Engineer: The target is a bacterial plasmid stabilization protein: MYNLIFPFSYEEKAKKFLKKHPELQKQYAKVLELIEINPYHPSLRLHKFKTANFEGYSVAINISYRIAIDFLVTEHEIVFINIGDHKEIYGKK

The starting design is a 67-residue minibinder: MTEAELRLEIDSTGSGASLFIAILENNEDDGGLDEDVRRTLARMIREYTRRHNEAKRALKEHLAAQQ

Predicted structure:
Amino acid sequence: MYNLIFPFSYEEKAKKFLKKHPELQKQYAKVLELIEINPYHPSLRLHKFKTANFEGYSVAINISYRIAIDFLVTEHEIVFINIGDHKEIYGKK
Amino acid sequence: MTEAELRLEIDSTGSGASLFIAILENNEDDGGLDEDVRRTLARMIREYTRRHNEAKRALKEHLAAQQ
Repeated sequence: MYNLIFPFSYEEKAKKFLKKHPELQKQYAKVLELIEINPYHPSLRLHKFKTANFEGYSVAINISYRIAIDFLVTEHEIVFINIGDHKEIYGKK
Repeated sequence: MTEAELRLEIDSTGSGASLFIAILENNEDDGGLDEDVRRTLARMIREYTRRHNEAKRALKEHLAAQQ
């Protein structure tokens, strides 16, 4: 199992996001459990991405929303970075 | 564990538990979340709370040992 690391900065973002999108709370909880078991599960659509200030991965909550994460070097640890739509995750436009 | 690692554990488990509790609280009625989802959140709350308390105790002991 992976150890999920939730910085305070992510906690604030996730709480705001889920309050704005209450319909996503079931799927969010299911996605967390699946990441814990296997972040490479095909339904998560894990992919690598890079912006000016960040290089890491994202996983899908659904077609519209994703979670930005990164893998730490040791002990199957995942740091949660950001959550949102395409513009929030991959950059402003 | 180092002091830095213990402090990260305290912050992360505290933030994680707070997030999971907020999800449960946002779904105020019994029909708001599926039973399996509620059980997953409850498990994660219990585990992160236990880890949080253990890391706080371990940090206290770590700092005491430096004197």

What does the site look like?

Analyst: Two binder helices and their connecting loop lie against a hydrophobic patch that includes target Phe6, Ala14, Leu18, Tyr28, Ala29 and Leu32. Around it are the target's charged Glu11, Lys15, Lys26, Lys30, Glu33 and Glu36, with a strand along one edge. All structures and outcomes here come from computation, not experiment.

Engineer: Binder Ser12, in the first helix, hydrogen-bonds to the backbone of target Phe6. Is binding lost with Ser12→Phe?

Analyst: Yes, predicted binding declines sharply. No reliable pose emerges, so the new contacts are unknown, but a ring is probably too bulky so near the target backbone. The starting design remains the running best.

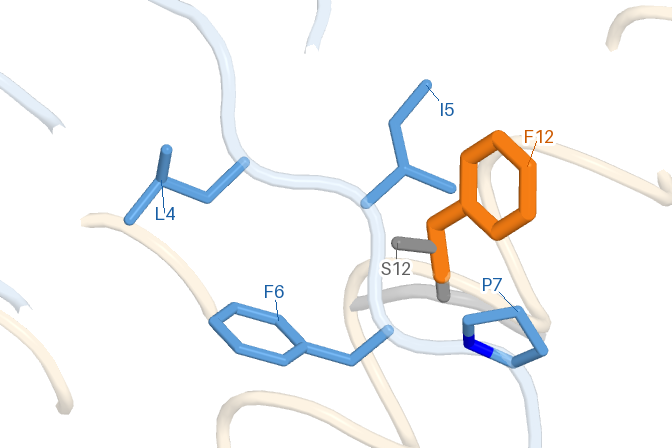
Ser12→Phe laid onto the earlier pose, with the old side chain gray, the new one orange, and target Leu4, Ile5, Phe6 and Pro7 blue. Here and below, any dashes link polar atoms that lie close in one sampled model; only those that persist from model to model count as bonds in the text.

Engineer: In the second helix, binder Thr40 touches and hydrogen-bonds to target Glu33. Suppose Thr40→Ile were present. Would this be a poorer binder?

Analyst: No, a better one in the predictions, and it becomes the running best. Isoleucine rests against target Ala29, Lys30 and Glu33. Binder Arg43 gains a salt bridge to target Glu33, while binder Asp34 loses one to target Lys30. Covering the alanine and the nonpolar stems of its charged neighbours seems worth more than the hydrogen bond.

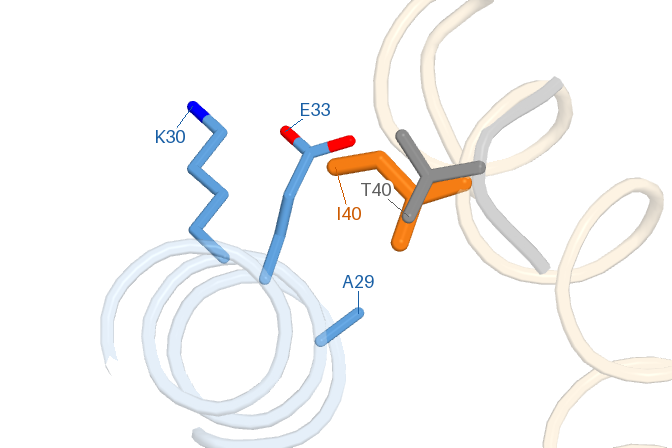
Thr40→Ile beside target Ala29, Lys30 and Glu33.

Engineer: Gly32, in the binder's loop, has no lasting target contact. Does binding get worse or better with Gly32→Glu?

Analyst: Most likely neither, by prediction, so glycine stays. The glutamate hydrogen-bonds to target Lys26 through backbone, which suggests that its charge adds little.

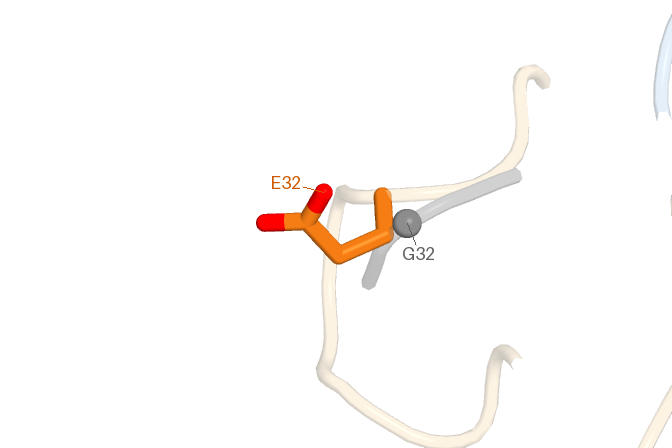
Gly32→Glu, with no target residue close enough to draw.

Engineer: Binder Val37, in the second helix, lies against target Lys26 and Lys30. Does Val37→Thr make the association less stable?

Analyst: No, computed stability is about the same, and the running best is unchanged. Threonine only grazes target Gln25, Lys26 and Ala29. This polar border apparently accepts either of these similarly shaped residues.

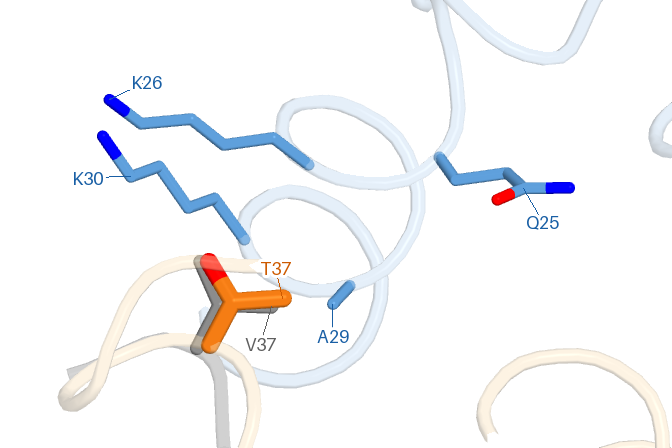
Val37→Thr near target Gln25, Lys26, Ala29 and Lys30.

Engineer: Binder Leu19, in the first helix, contacts target Ala14, Lys15 and Tyr28. Is binding lost with Leu19→Val?

Analyst: Yes, modelled binding declines, so leucine stays. Valine still meets target Ala14 and Tyr28 and adds Glu11, but both it and binder Ala22 lose touch with target Lys15. The shorter side chain probably fills the space less well.

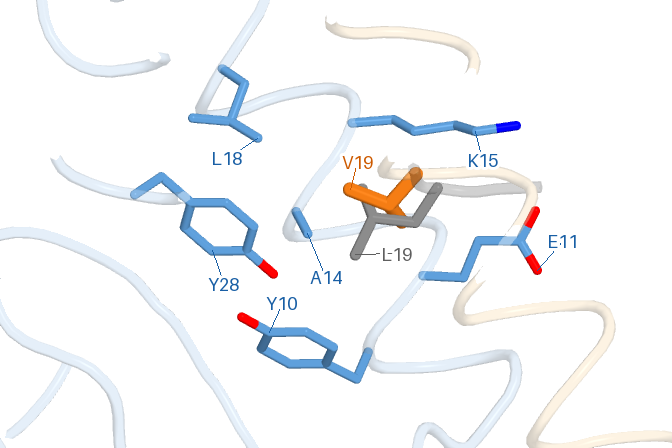
Leu19→Val among target Glu11, Ala14, Lys15 and Tyr28.

Engineer: Next door, binder Phe20 sits against target Phe6 and Leu32. Suppose Phe20→Trp were present. Would the binder be poorer?

Analyst: Yes, it is predicted to be poorer, and phenylalanine is kept. Tryptophan holds target Leu32 but loses Phe6, and binder Leu19, Leu41 and Met44 each lose a contact. The larger ring may disturb the surrounding fit.

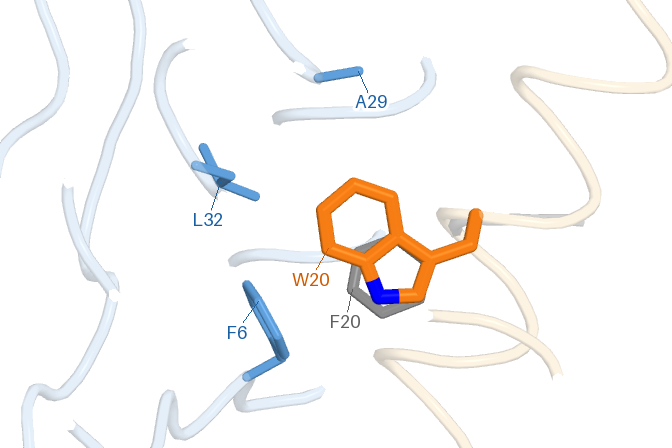
Phe20→Trp with target Phe6, Ala29 and Leu32.

Engineer: Binder Met44, in the second helix, also touches target Leu32. Can you tell me whether binding gets worse or better with Met44→Lys?

Analyst: Far worse, the predictions say, so methionine stays. Lysine forms a salt bridge with target Glu36, but binder Arg43 loses its own, and binder Ile40 comes off target Ala29 and Lys30. Hydrophobic packing seems to be spent merely to exchange one bridge for another.

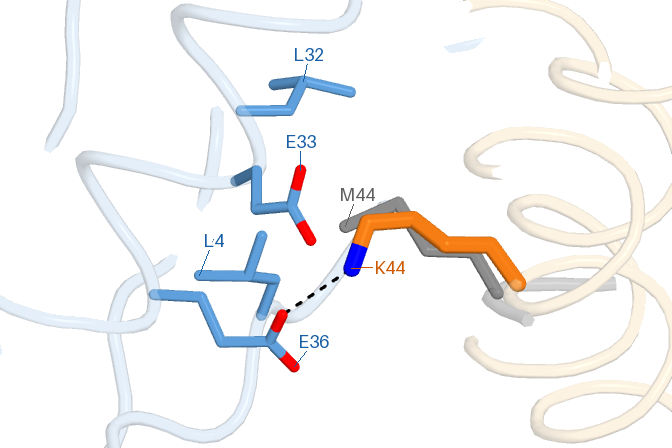
Met44→Lys near target Leu4, Leu32, Glu33 and Glu36.

Engineer: Binder Ser12 still has its hydrogen bond to the backbone of target Phe6. Does Ser12→Thr make the association less stable?

Analyst: No, the modelled association becomes more stable, making this variant the running best. Threonine nestles against target Ile5 and Phe6 in place of that bond. There appears to be room for an extra methyl group, though not for phenylalanine's ring.

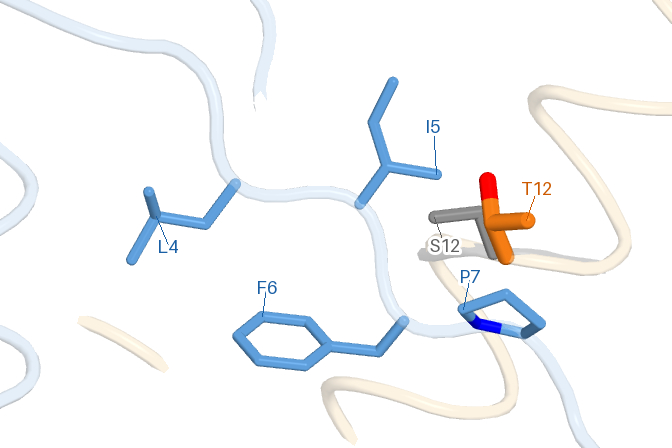
Ser12→Thr alongside target Leu4, Ile5, Phe6 and Pro7.

Engineer: Binder Phe20 contacts target Phe6 and Leu32, and binder Val37 now contacts target Lys26. Is binding lost with Phe20→Gly and Val37→Leu together?

Analyst: Yes, predicted binding falls steeply, and neither is carried forward. The binder cannot be placed with confidence. Glycine removes a central ring and tends to weaken helices, which is a plausible cause, but the two effects cannot be separated.

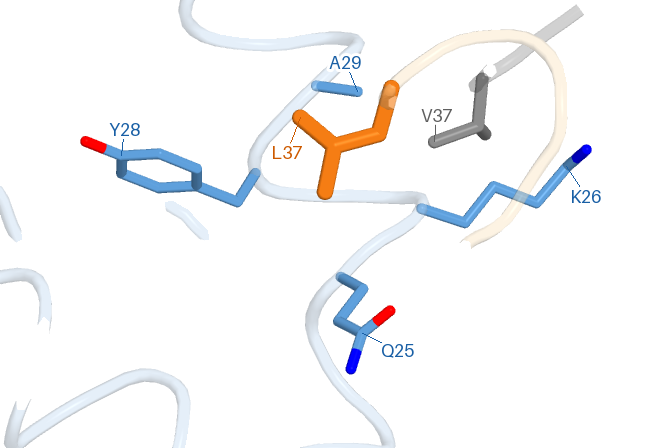
Val37→Leu near target Gln25, Lys26, Tyr28 and Ala29.

Engineer: Binder Leu41, in the second helix, covers target Ala29. Suppose Leu41→Lys were present. Would that make a poorer binder?

Analyst: Yes, a much poorer one is expected, so leucine remains. Lysine finds no lasting partner on the target, and a new salt bridge from binder Arg39 to target Glu33 does not compensate. A charge is probably costly against an alanine, which offers nothing to pair with.

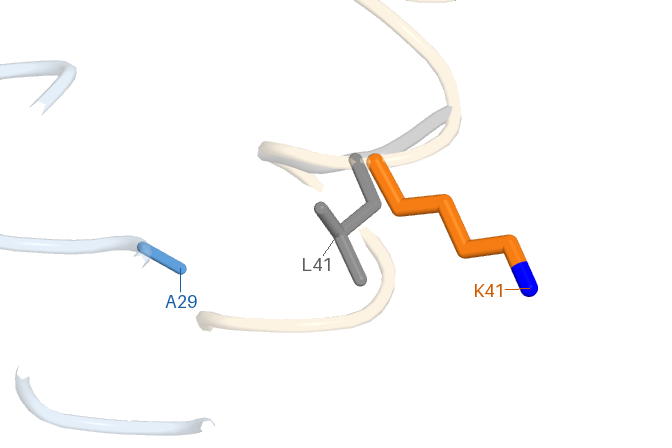
Leu41→Lys opposite target Ala29.

Engineer: Binder Val37 touches target Lys26, while binder Ile40 touches target Ala29, Lys30 and Glu33. Does binding get worse or better with Val37→Thr plus Ile40→Phe?

Analyst: Better, by prediction, and both enter the running best. Threonine hydrogen-bonds to target Lys30, and phenylalanine lies on target Leu32 and Glu33. Binder Asp34 regains its bridge to target Lys30, although binder Met44 leaves target Leu32. Since Val37→Thr alone made little difference earlier, the ring's reach into the hydrophobic patch may be what helps, but the two could also depend on each other.

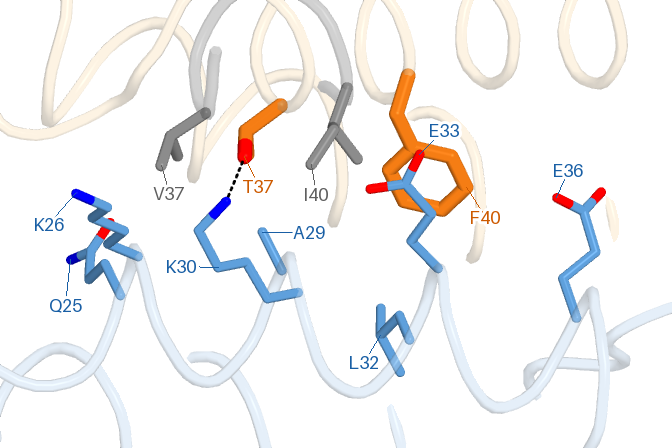
Ile40→Phe and Val37→Thr with target Lys26, Ala29, Lys30, Leu32 and Glu33.

Engineer: In the loop, binder Leu33 leans on target Lys26. Does Leu33→Gln make the association less stable?

Analyst: No, predicted stability is about the same, and leucine is retained. Glutamine makes no persistent target contact, and several contacts shift elsewhere. That loop contact appears dispensable.

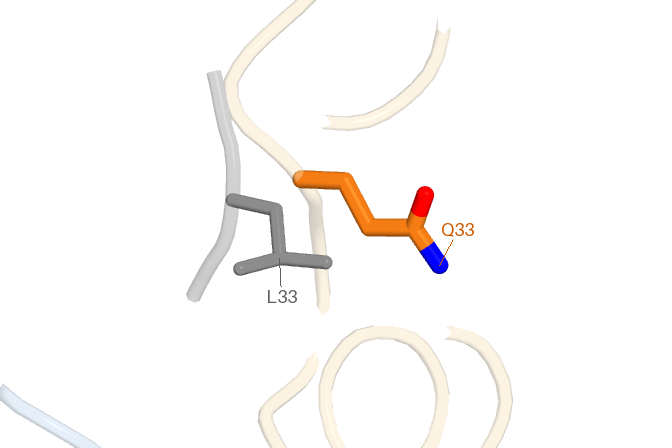
Leu33→Gln, with the old binder laid onto the new pose and no target residue near enough to draw.

Engineer: Binder Leu19 now sits among target Phe6, Ala14 and Tyr28. Is binding lost with Leu19→Glu?

Analyst: Yes, computed binding declines greatly, and the variant is dropped. There is no trustworthy pose, but burying a carboxylate among those residues is probably costly. Together with the valine result, this suggests that both leucine's reach and its nonpolar character matter.

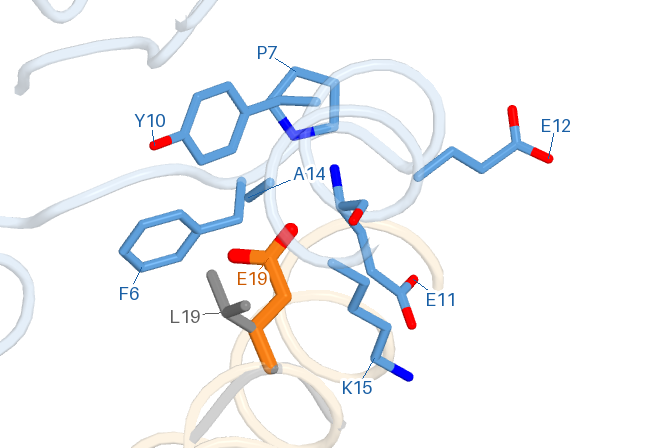
Leu19→Glu laid onto the earlier pose, near target Phe6, Glu11, Ala14 and Lys15.

Engineer: Binder Phe40 rests on target Leu32 and Glu33. Suppose Phe40→Glu were present. Would the binder become poorer?

Analyst: Yes, far poorer in the predictions, so phenylalanine stays. The bound arrangement is uncertain. Glutamate would presumably give up hydrophobic packing and repel target Glu33 and Glu36, which fits the better showing of variants with nonpolar residues here.

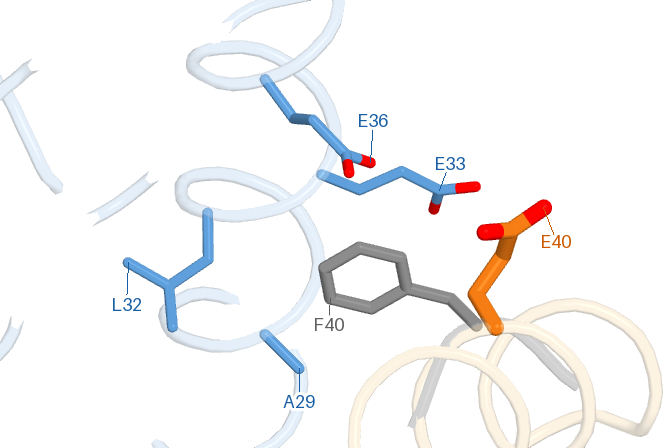
Phe40→Glu laid onto the earlier pose, beside target Ala29, Leu32, Glu33 and Glu36.

Engineer: Binder Asn26, in the first helix, just brushes target Gln25, and binder Arg50, in the second, has no regular target contact. Is binding worse or better with Asn26→Asp and Arg50→Glu?

Analyst: Most likely neither, as modelled, and the pair is not kept. Aspartate hydrogen-bonds to target Gln25, while glutamate stays unengaged. A bond at the rim may gain little because water competes for it.

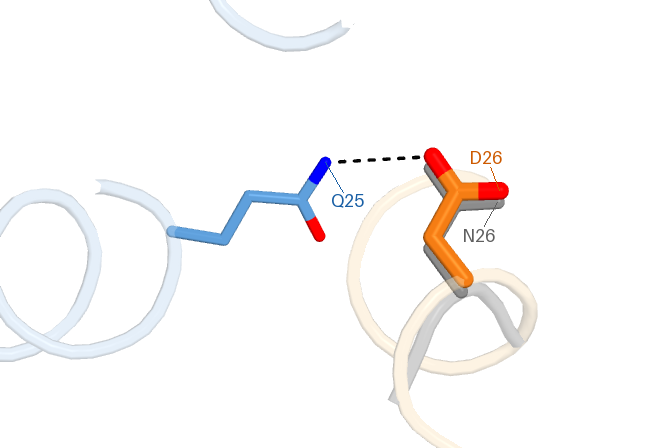
Asn26→Asp next to target Gln25.

Engineer: Binder Gly32 now grazes target Lys26, and binder Arg50 still has no target partner. Does Gly32→Glu with Arg50→Glu make the association less stable?

Analyst: No, expected stability is about the same, and the running best stands. Binder Glu32 only skims target Lys26, and binder Glu50 makes no lasting contact. Both positions seem too peripheral for their charge to matter much.

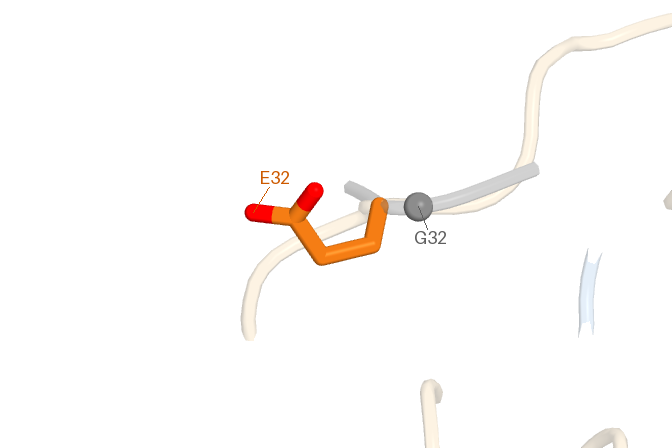
Gly32→Glu, with no target residue within drawing range.

Engineer: Binder Ser18, in the first helix, hydrogen-bonds to target Glu11 and Lys15. Is binding lost with Ser18→Asn?

Analyst: No, predicted binding is preserved, though serine stays. Asparagine makes only glancing contact with those two residues, so the hydrogen bonds probably contribute little.

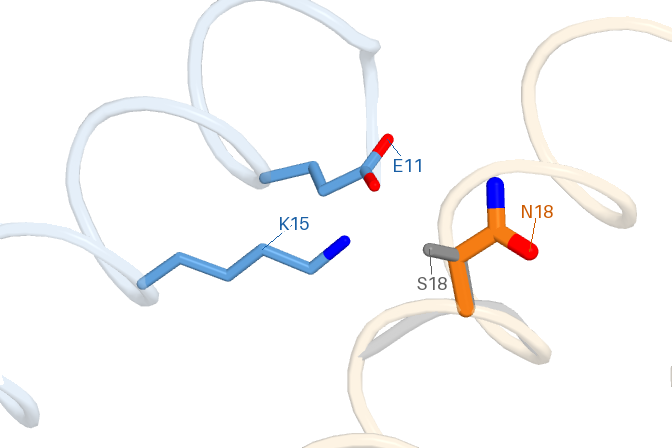
Ser18→Asn beside target Glu11 and Lys15.

Engineer: Which design is best overall?

Analyst: The one carrying Ser12→Thr, Val37→Thr and Thr40→Phe, the last reached by way of isoleucine. It is predicted to bind far better than the start, with a confidently modelled interface: MTEAELRLEIDTTGSGASLFIAILENNEDDGGLDEDTRRFLARMIREYTRRHNEAKRALKEHLAAQQ

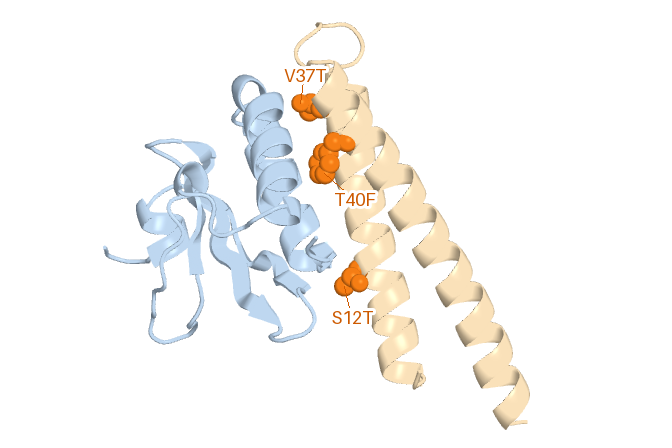
The final complex, with the target pale blue, the binder pale orange, and binder Thr12, Thr37 and Phe40 as orange spheres.

Engineer: What does this target want from a binder?

Analyst: The predictions favor a closely fitted hydrophobic centre. On the first helix, that means binder Leu19 against target Phe6, Ala14 and Tyr28, and binder Phe20 against target Phe6 and Leu32. On the second, it means leucine at 41 over target Ala29, methionine rather than lysine at 44, and a large nonpolar residue at 40. The best combination tried pairs phenylalanine there with threonine at 37, which hydrogen-bonds to target Lys30. Binder position 12 does best with a small side chain, threonine, that can still pack against target Ile5 and Phe6.

Binder positions 18, 26, 32, 33 and 50 tolerate the polar replacements tried, without predicted gain. The predictions disfavor glutamate at 19 or 40 and lysine at 41 or 44, even when a new salt bridge forms. They also disfavor nonpolar residues of unsuitable size, whether larger, like phenylalanine at 12 and tryptophan at 20, or shorter, like valine at 19.